# Reshaping a nanobody against an Asp23/Gls24 family protein

An exposed strand edge offers a binder backbone hydrogen bonds, but only if the neighbouring side chains fit as well. On this Asp23/Gls24 family envelope stress response protein from Caldisericum exile, the strand lay beside a hydrophobic patch and an arginine, with acidic loops nearby. A binder thus faced hydrogen bonding, nonpolar packing and charges of both signs within one site.

Target sequence: MSKIILTIDALSSIIENVVLNIEGVKGLYGKSPVKCVFEDSIINVEVNVVARFDYDLRNLGNLIAETVKLEVENITPFKVSEIIVIFGDISYES

Starting nanobody: QVQLVESGGGLVQAGGSLRLSCAVSGRSFSDYDFGWFRQAPGKEREFVAGIFSPGNIRYVADSAKGRFTISRDNAKNSVYLQMDSLKPEDTALYYCAAGIRVDSRGLYRPESWDYWGQGTQVTVSS

Folding the sequences together gives this model.
């Protein structure tokens, strides 16, 4: 496979798109909803999301974390150590 | 079955920062969800932030967004609230709370939490 230079900004955009496609996620929260920190061949990710109401946030949070981990490890050669999911808001809109 | 002791409160000027700590004693720290609440004089206890076991899933109330960060250190059996850009309206008694499998739809309600600390006072002067 060809080597591709993947910036932190590009990775963050990919994660945003992945998260937005998850059932129960209404949107992203804040100006910089995804933060990625690369240390020592490990990537740590923090995502800020808006959940749809009436979703179990523990289950949704775990689904978000698992999905992001799988996608990041699929498109990069590195391991994800930690995914932090922050629910900044809950949307009552359908 | 657990005891919670808050510390780190004090007097700080507006725009300043404080880090609150909640020392947790008892068994099974890693099984608990934790929250920070605050209560200003004459007001009801208000949810500030929460963190589910083991710590990767977190909630932050509107009043704290962009300014406060909740975290936990499972090795030190401690929960933290980092408070930045403090405002006079943040003046309150801050409480640490704990529960097992706290209902995420009721996390803002004090009655959803089983254990409470005594509180630590935060006073923000202008």
């Amino acid at each position: 496979m060809s080597k591709i230079i993947l910036t932190i900004d590009a990775l963050s955009s990919i994660i945003e798109n992945v998260v937005l496609n998850i059932e129960g996620v209404k949107g992203l929260y804040g100006k910089s909803p995804v933060k990625c920190v690369f240390e020592d061949s490990i990537i740590n990710v923090e995502v800020n999301v808006v959940a749809r109401f009436d979703y179990d946030l523990r289950n949704l949070g775990n689904l978000i974390a698992e999905t992001v981990k799988l996608e990041v490890e699929n498109i990069t050669p590195f391991k994800v150590s930690e995914i932090i999911v922050i629910f900044g808001d809950i949307s009552y809109e359908s | 079955q657990v005891q919670l002791v808050e510390s780190g409160g004090g007097l700080v000027q507006a725009g300043g920062s404080l880090r609150l700590s909640c020392a947790v004693s008892g068994r099974s720290f890693s099984d608990y969800d934790f929250g920070w609440f605050r209560q200003a004089p004459g007001k009801e206890r208000e949810f500030v932030a929460g963190i589910f076991s083991p710590g990767n899933i977190r909630y932050v109330a509107d009043s704290a967004k962009g300014r406060f960060t909740i975290s936990r250190d499972n090795a030190k059996n401690s929960v933290y609230l980092q408070m930045d850009s403090l405002k006079p309206e943040d003046t309150a008694l801050y409480y640490c709370a704990a529960g097992i499998r706290v209902d995420s739809r009721g996390l803002y309600r004090p009655e959803s939490w089983d254990y409470w600390g005594q509180g630590t006072q935060v006073t923000v002067s202008s």

Nothing was measured in the laboratory; all structures and outcomes were computed predictions. Residues are numbered sequentially along each chain, without an antibody numbering scheme.

In the starting model, the nanobody's Asn56, Arg58 and Val60, in and just beyond CDR2, paired with the backbone of target Val85 and Phe87. The target had an Arg58 of its own, on a helix, which met residues from all three binding loops (CDRs). This design served as the first running best.

## D31K/R58Q/R101D

D31K/R58Q/R101D ranked lower than the starting design. Binder Arg58 had packed on target Ile84, Arg101 in CDR3 had sat near the like-charged target Arg58, and Asp31 in CDR1 had made no steady contact. An aspartate at 101 could in principle turn repulsion into attraction, but the variant had no reliable pose in which to check this.

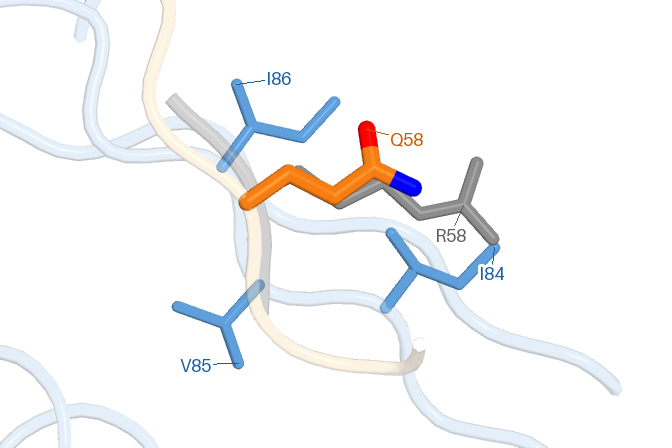
R58Q is shown with target Ile84, Val85 and Ile86, the old side chain gray, the new one orange and the target's residues blue. These views use one predicted model apiece and draw its polar contacts as dashes; the text follows the consensus of the predictions, so the two can differ.

## D33I/I57V

With D33I/I57V, predicted affinity decreased sharply, and the binder could not be placed with confidence. Binder Asp33 in CDR1 had formed a salt bridge with target Arg58, which isoleucine cannot do. Binder Ile57 had packed against target Arg58, Gly61, Asn62 and Phe87, and valine is a carbon shorter. Either loss could have mattered.

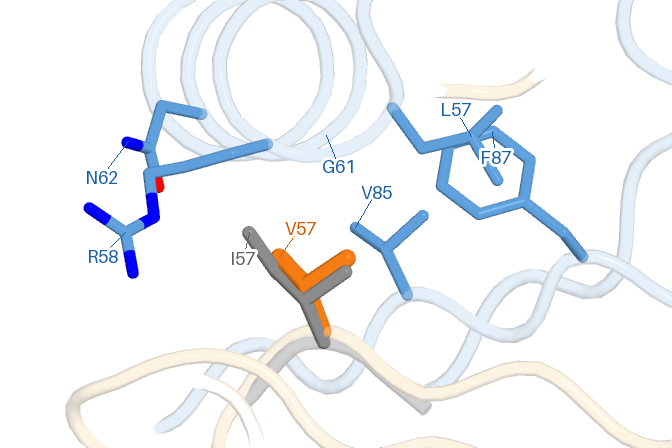
I57V is shown among target Leu57, Arg58, Gly61, Asn62, Val85 and Phe87.

## R58L/Y59F/R101V

Computed binding went down for R58L/Y59F/R101V. Binder Leu58 kept the strand pairing and packed on target Ile86 as well as Ile84, while Phe59, like the tyrosine before it, lay against target Leu57 and Phe87. Binder Val101 only grazed target Arg58, and Ile57 lost contact with target Asn62. Extra hydrophobic contact and the removal of a like charge were not enough in this combination.

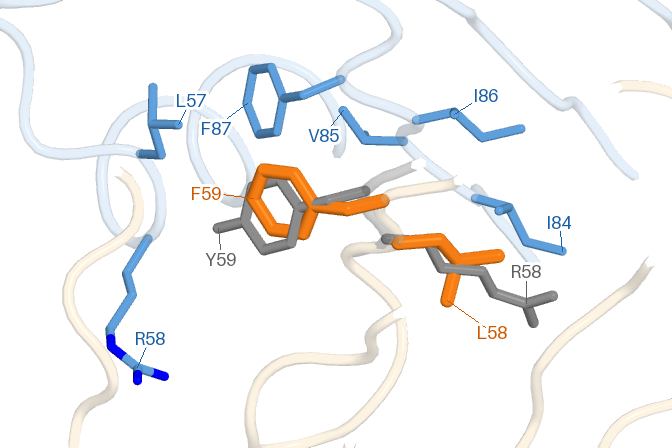
R58L and Y59F are shown with target Leu57, Arg58 and Ile84 through Phe87.

## R101W/Y108W/P110A

R101W/Y108W/P110A increased predicted affinity and became the running best. Where binder Arg101 had brought a positive charge close to target Arg58, tryptophan packed against that residue. An uncharged aromatic ring suits an arginine neighbour, which may explain the gain. Binder positions 108 and 110, also in CDR3, made no steady contact before or after, though indirect effects remained possible.

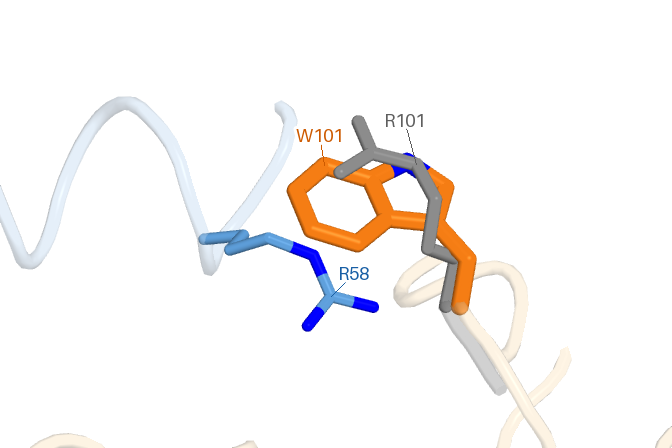
R101W is shown beside target Arg58.

## R58T/Y59R/W101F

R58T/Y59R/W101F ranked far below the new running best and gave no dependable pose. Binder Tyr59 had covered target Leu57, Phe87 and Ile90, a nonpolar patch probably ill suited to arginine's charge. The other changes shrank the side chains that had packed on target Ile84 and Arg58.

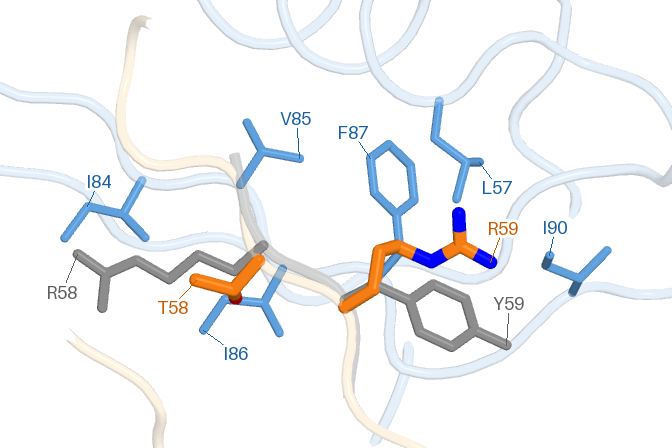
Y59R and R58T are overlaid on the earlier pose, with target Leu57, Ile84 through Phe87, and Ile90.

## R58Y/R105V/L107F

Computed binding fell steeply with R58Y/R105V/L107F, leaving the pose uncertain. In CDR3, binder Arg105 had by now only brushed target Asp54 and Tyr55, and Leu107 had scarcely reached target Leu57. Binder position 58 was more closely engaged, so a bulky ring in the paired strand was a plausible but unproven cause.

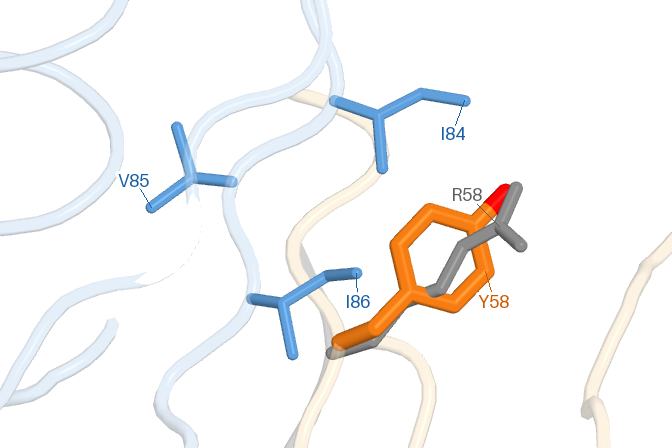
R58Y is shown with target Ile84, Val85 and Ile86.

## D33A/F52Y

D33A/F52Y brought a large decrease in predicted affinity, with no trustworthy pose. Alanine removed the binder's salt bridge to target Arg58. Tyrosine added a hydroxyl to the CDR2 ring that had packed on target Leu57 and Arg58, possibly where there was no room for it.

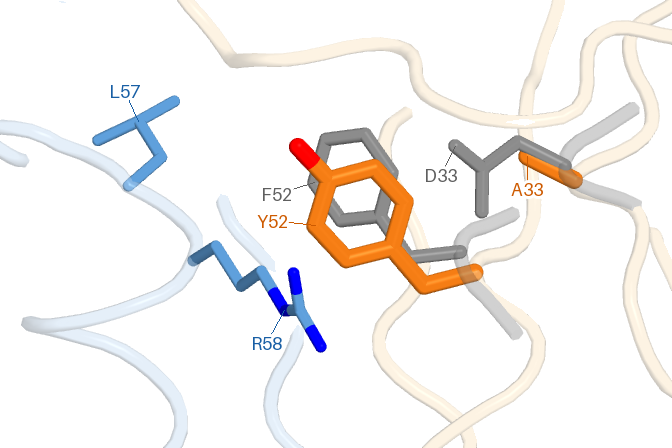
F52Y and D33A are shown with target Leu57 and Arg58.

## D33R/N56L

The D33R/N56L variant ranked much lower, and its placement was unresolved. The charge reversal at binder position 33 would be expected to repel target Arg58. Binder Asn56 had bonded to target Val85 through its backbone, which leucine could also do, although asparagine more readily adopts the conformations of tight turns.

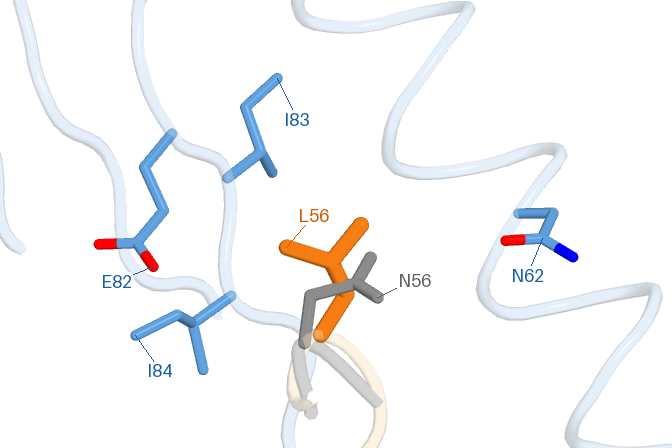
N56L is overlaid on the earlier pose, near target Asn62, Glu82, Ile83 and Ile84.

## I57W/Y59L/S104V

For I57W/Y59L/S104V, computed binding went far down and no clear pose emerged. Tryptophan may have been too large for the space that binder Ile57 filled between the target's helix and Phe87, while leucine reshaped the contact with the hydrophobic patch. Binder Ser104 in CDR3 had hydrogen bonded to target Asp56 and the backbone of Leu57, and valine has no hydroxyl to offer.

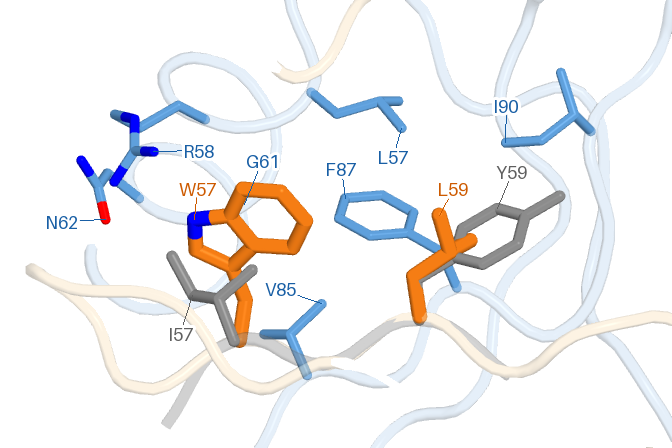
I57W and Y59L are shown with target Leu57, Arg58, Gly61, Asn62, Phe87 and Ile90.

## R58Q/W101D

Predicted affinity dropped heavily with R58Q/W101D. The changes removed the binder side chains that had packed on target Ile84 and Arg58. As in the first variant, which shared Gln58 and Asp101, the pose was unreliable, suggesting that an opposite charge near the target's arginine did not suffice in this pairing.

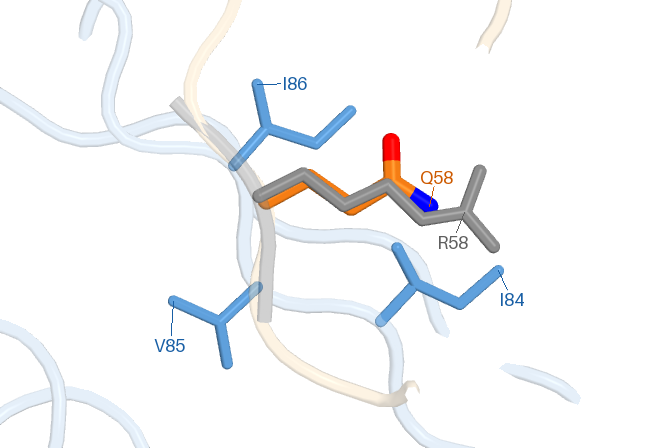
R58Q is shown beside target Ile84, Val85 and Ile86.

## S53R/Y59F/L107Y

S53R/Y59F/L107Y ranked lower than the running best. Binder Arg53 in CDR2, like the serine, hardly touched target Arg58. Binder Tyr107 gained packing on target Leu57, but Phe59 no longer reached target Ile90, and framework Lys65 left target Gly88.

CDR3 contacts also shifted. Binder Trp101 traded its packing on target Arg58 for a backbone hydrogen bond, Val102 lost its bond to that arginine, and Ser104 gained one to target Asp56. These mixed exchanges pointed to no single cause.

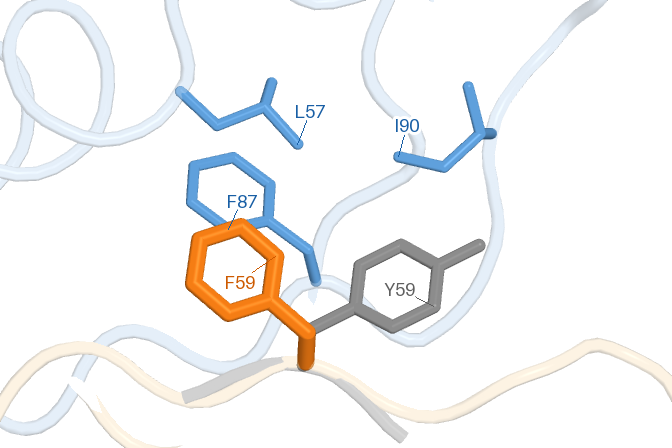
Y59F is shown with target Leu57, Phe87 and Ile90.

## F52N/N56I

F52N/N56I sent computed binding sharply down, and no convincing pose remained. A small polar asparagine was unlikely to replace the packing of binder Phe52 on target Leu57 and Arg58. At binder position 56, branched isoleucine may have strained the backbone that paired with target Val85.

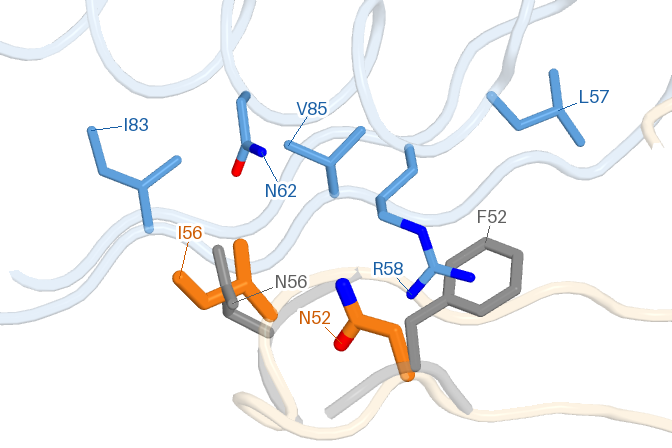
N56I and F52N are overlaid on the earlier pose, with target Leu57, Arg58, Asn62, Ile83 and Val85.

## F52V/I57S/Y59E

F52V/I57S/Y59E ranked far lower and could not be positioned reliably. Together, the three original CDR2 side chains had covered the target's helix, Phe87 and Ile90. Making two smaller and the third charged probably removed much of the binder's nonpolar contact surface.

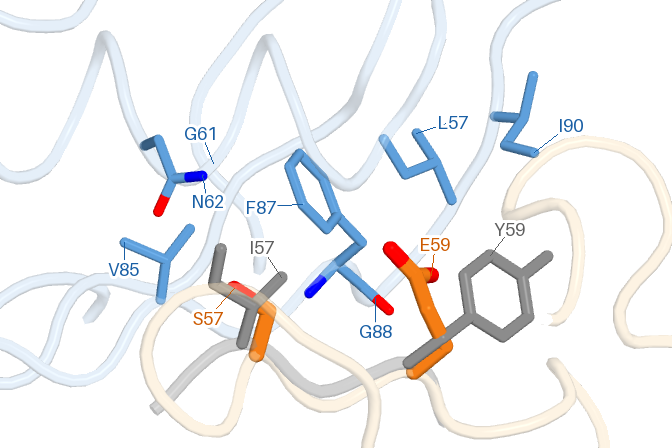
I57S and Y59E are overlaid on the earlier pose, with target Leu57, Gly61, Asn62, Phe87 and Ile90.

## I57L/Y59R/R105G

A steep decrease in predicted affinity followed I57L/Y59R/R105G, again without a credible pose. Leucine kept the size of binder Ile57 but altered its branching, and glycine removed a marginal contact with target Asp54 and Tyr55. Arginine at binder position 59 once more set a charge against the hydrophobic patch, so the loss said little about leucine alone.

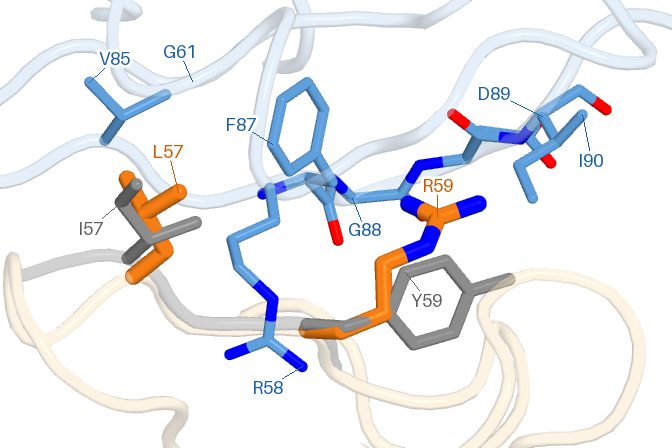
I57L and Y59R are overlaid on the earlier pose, with target Arg58, Gly61, Val85 and Phe87 through Ile90.

## D33W/S104L

Computed binding was greatly reduced by D33W/S104L, and the pose was in doubt. Both changes put bulky hydrophobic groups in place of small polar ones. That presumably cost the binder its salt bridge to target Arg58 and its hydroxyl bonds around target Asp56 and Leu57.

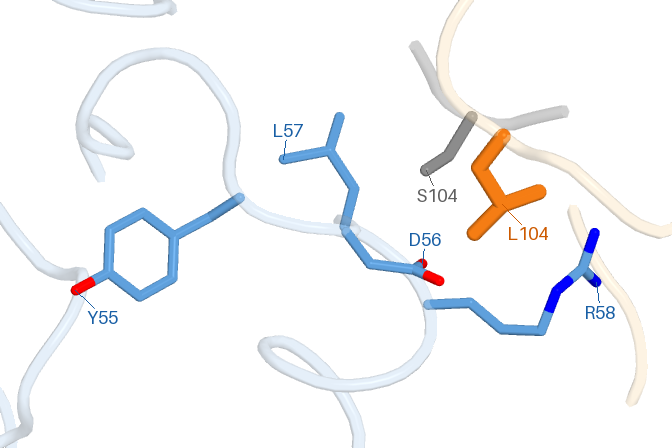
S104L is overlaid on the earlier pose, beside target Tyr55 through Arg58.

## Y59V/V102P/D114T

Y59V/V102P/D114T ranked far higher and became the running best. The contacts did not explain the gain. Binder Val59 kept only target Phe87 of the tyrosine's three partners, and Pro102 gave up a backbone hydrogen bond to target Arg58, merely brushing target Asp56. Position 114 in CDR3 made no steady contact either way, while binder Lys65 and Trp101 lost packing on target Gly88 and Arg58, respectively.

Valine favours strands and proline restricts loop motion, so the binder may have been better organised for binding, but no variant separated these effects.

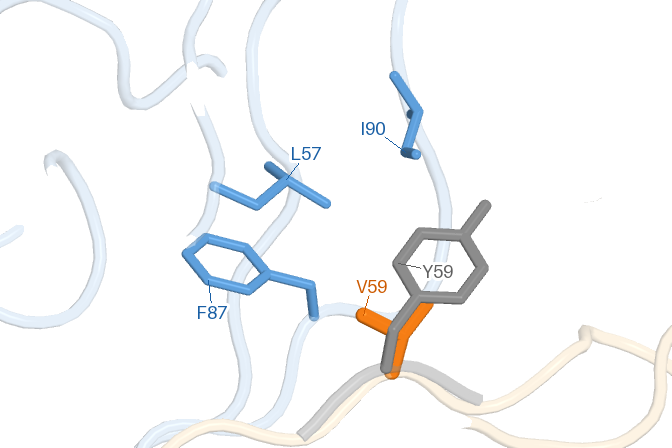
Y59V is shown with target Leu57, Phe87 and Ile90.

## N56D/V59P/P102E

Against this running best, N56D/V59P/P102E decreased predicted affinity severely and yielded no firm pose. Proline lacks an amide hydrogen and fits strands poorly, so at binder position 59 it may have distorted the pairing with target Val85 and Phe87. The other changes added negative charges, one at the end of that pairing and one near target Asp56.

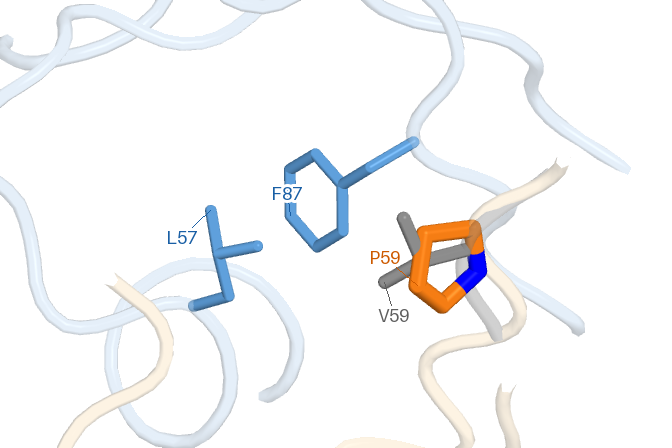
V59P is overlaid on the earlier pose, with target Leu57 and Phe87.

## R58M/P102H/R105I

Computed binding went down a long way with R58M/P102H/R105I. Binder Met58 kept the strand pairing and added packing on target Ile86, Asn56 gained a hydrogen bond to the backbone of target Ile83, and His102 barely reached target Asp56. However, the salt bridge that binder Arg105 made with target Asp54 in the running best gave way to simple packing, and Ser104 lost its bond to the backbone of target Leu57. These polar losses, or the removal of the proline, may have outweighed the gains.

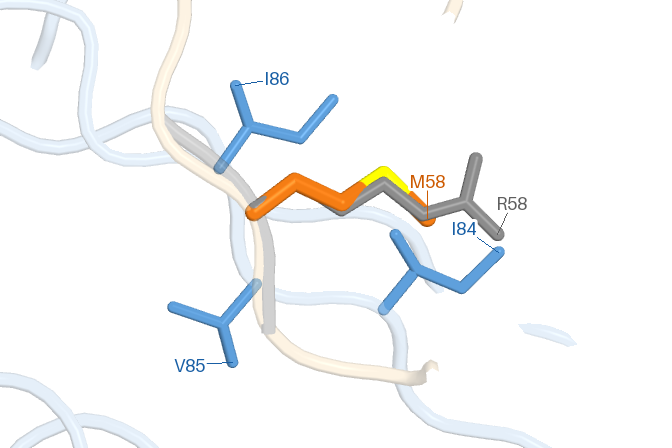
R58M is shown with target Ile84, Val85 and Ile86.

## D31K/L107F

Predicted affinity increased with D31K/L107F, which became the running best. Neither new side chain touched the target steadily, and binder position 107 lost its faint contact with target Leu57. Framework Asp62 gained a hydrogen bond to the backbone of target Asp89, suggesting an indirect effect. Both changes had appeared in lower-ranking variants, a reminder that a combination's result cannot be assigned to each of its members.

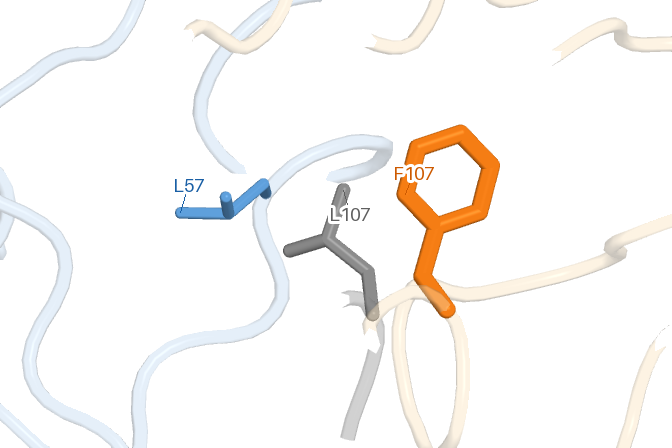
L107F is shown with target Leu57.

## The overall best design

The best design carried D31K/Y59V/R101W/V102P/L107F/Y108W/P110A/D114T. It ranked far higher than the start, with a confidently predicted interface.

Final nanobody: QVQLVESGGGLVQAGGSLRLSCAVSGRSFSKYDFGWFRQAPGKEREFVAGIFSPGNIRVVADSAKGRFTISRDNAKNSVYLQMDSLKPEDTALYYCAAGIWPDSRGFWRAESWTYWGQGTQVTVSS

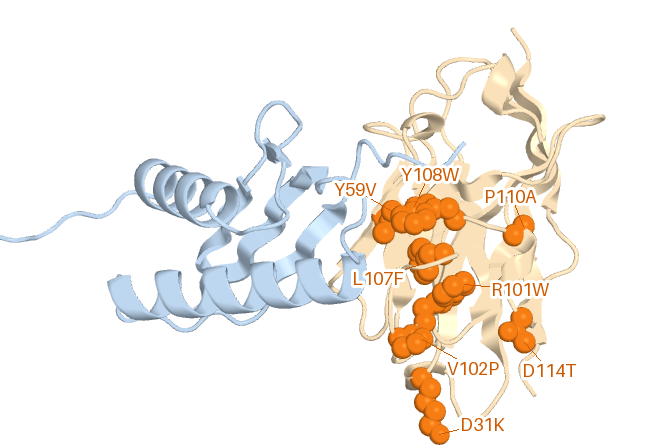
The final complex is shown with the target pale blue, the binder pale orange and the side chains that differ from the start as orange spheres.

## What the target wants from a binder

The predictions favoured backbone pairing of binder positions 56, 58 and 60 with target Val85 and Phe87, supported by nonpolar side chains. In the final model, binder Ile57 packed on target Gly61, Asn62 and Phe87, Val59 on target Leu57 and Ile90, and Trp108 on target Ile90 and Tyr92. Binder Arg58 lay on target Ile84, and every variant replacing it ranked lower, even those that added hydrophobic contact.

Around target Arg58, the favoured arrangement was an acid at binder position 33, a phenylalanine at 52 and an uncharged tryptophan at 101, which finally made contact through its backbone. A small hydroxyl side chain at binder position 104 suited target Asp56 and the backbone of Leu57.

The predictions disfavoured losing those polar partners, replacing binder Phe52, Asn56 or Ile57, and putting a charge or proline at 59. Because the changes always came in groups, these preferences remained inferences about individual positions.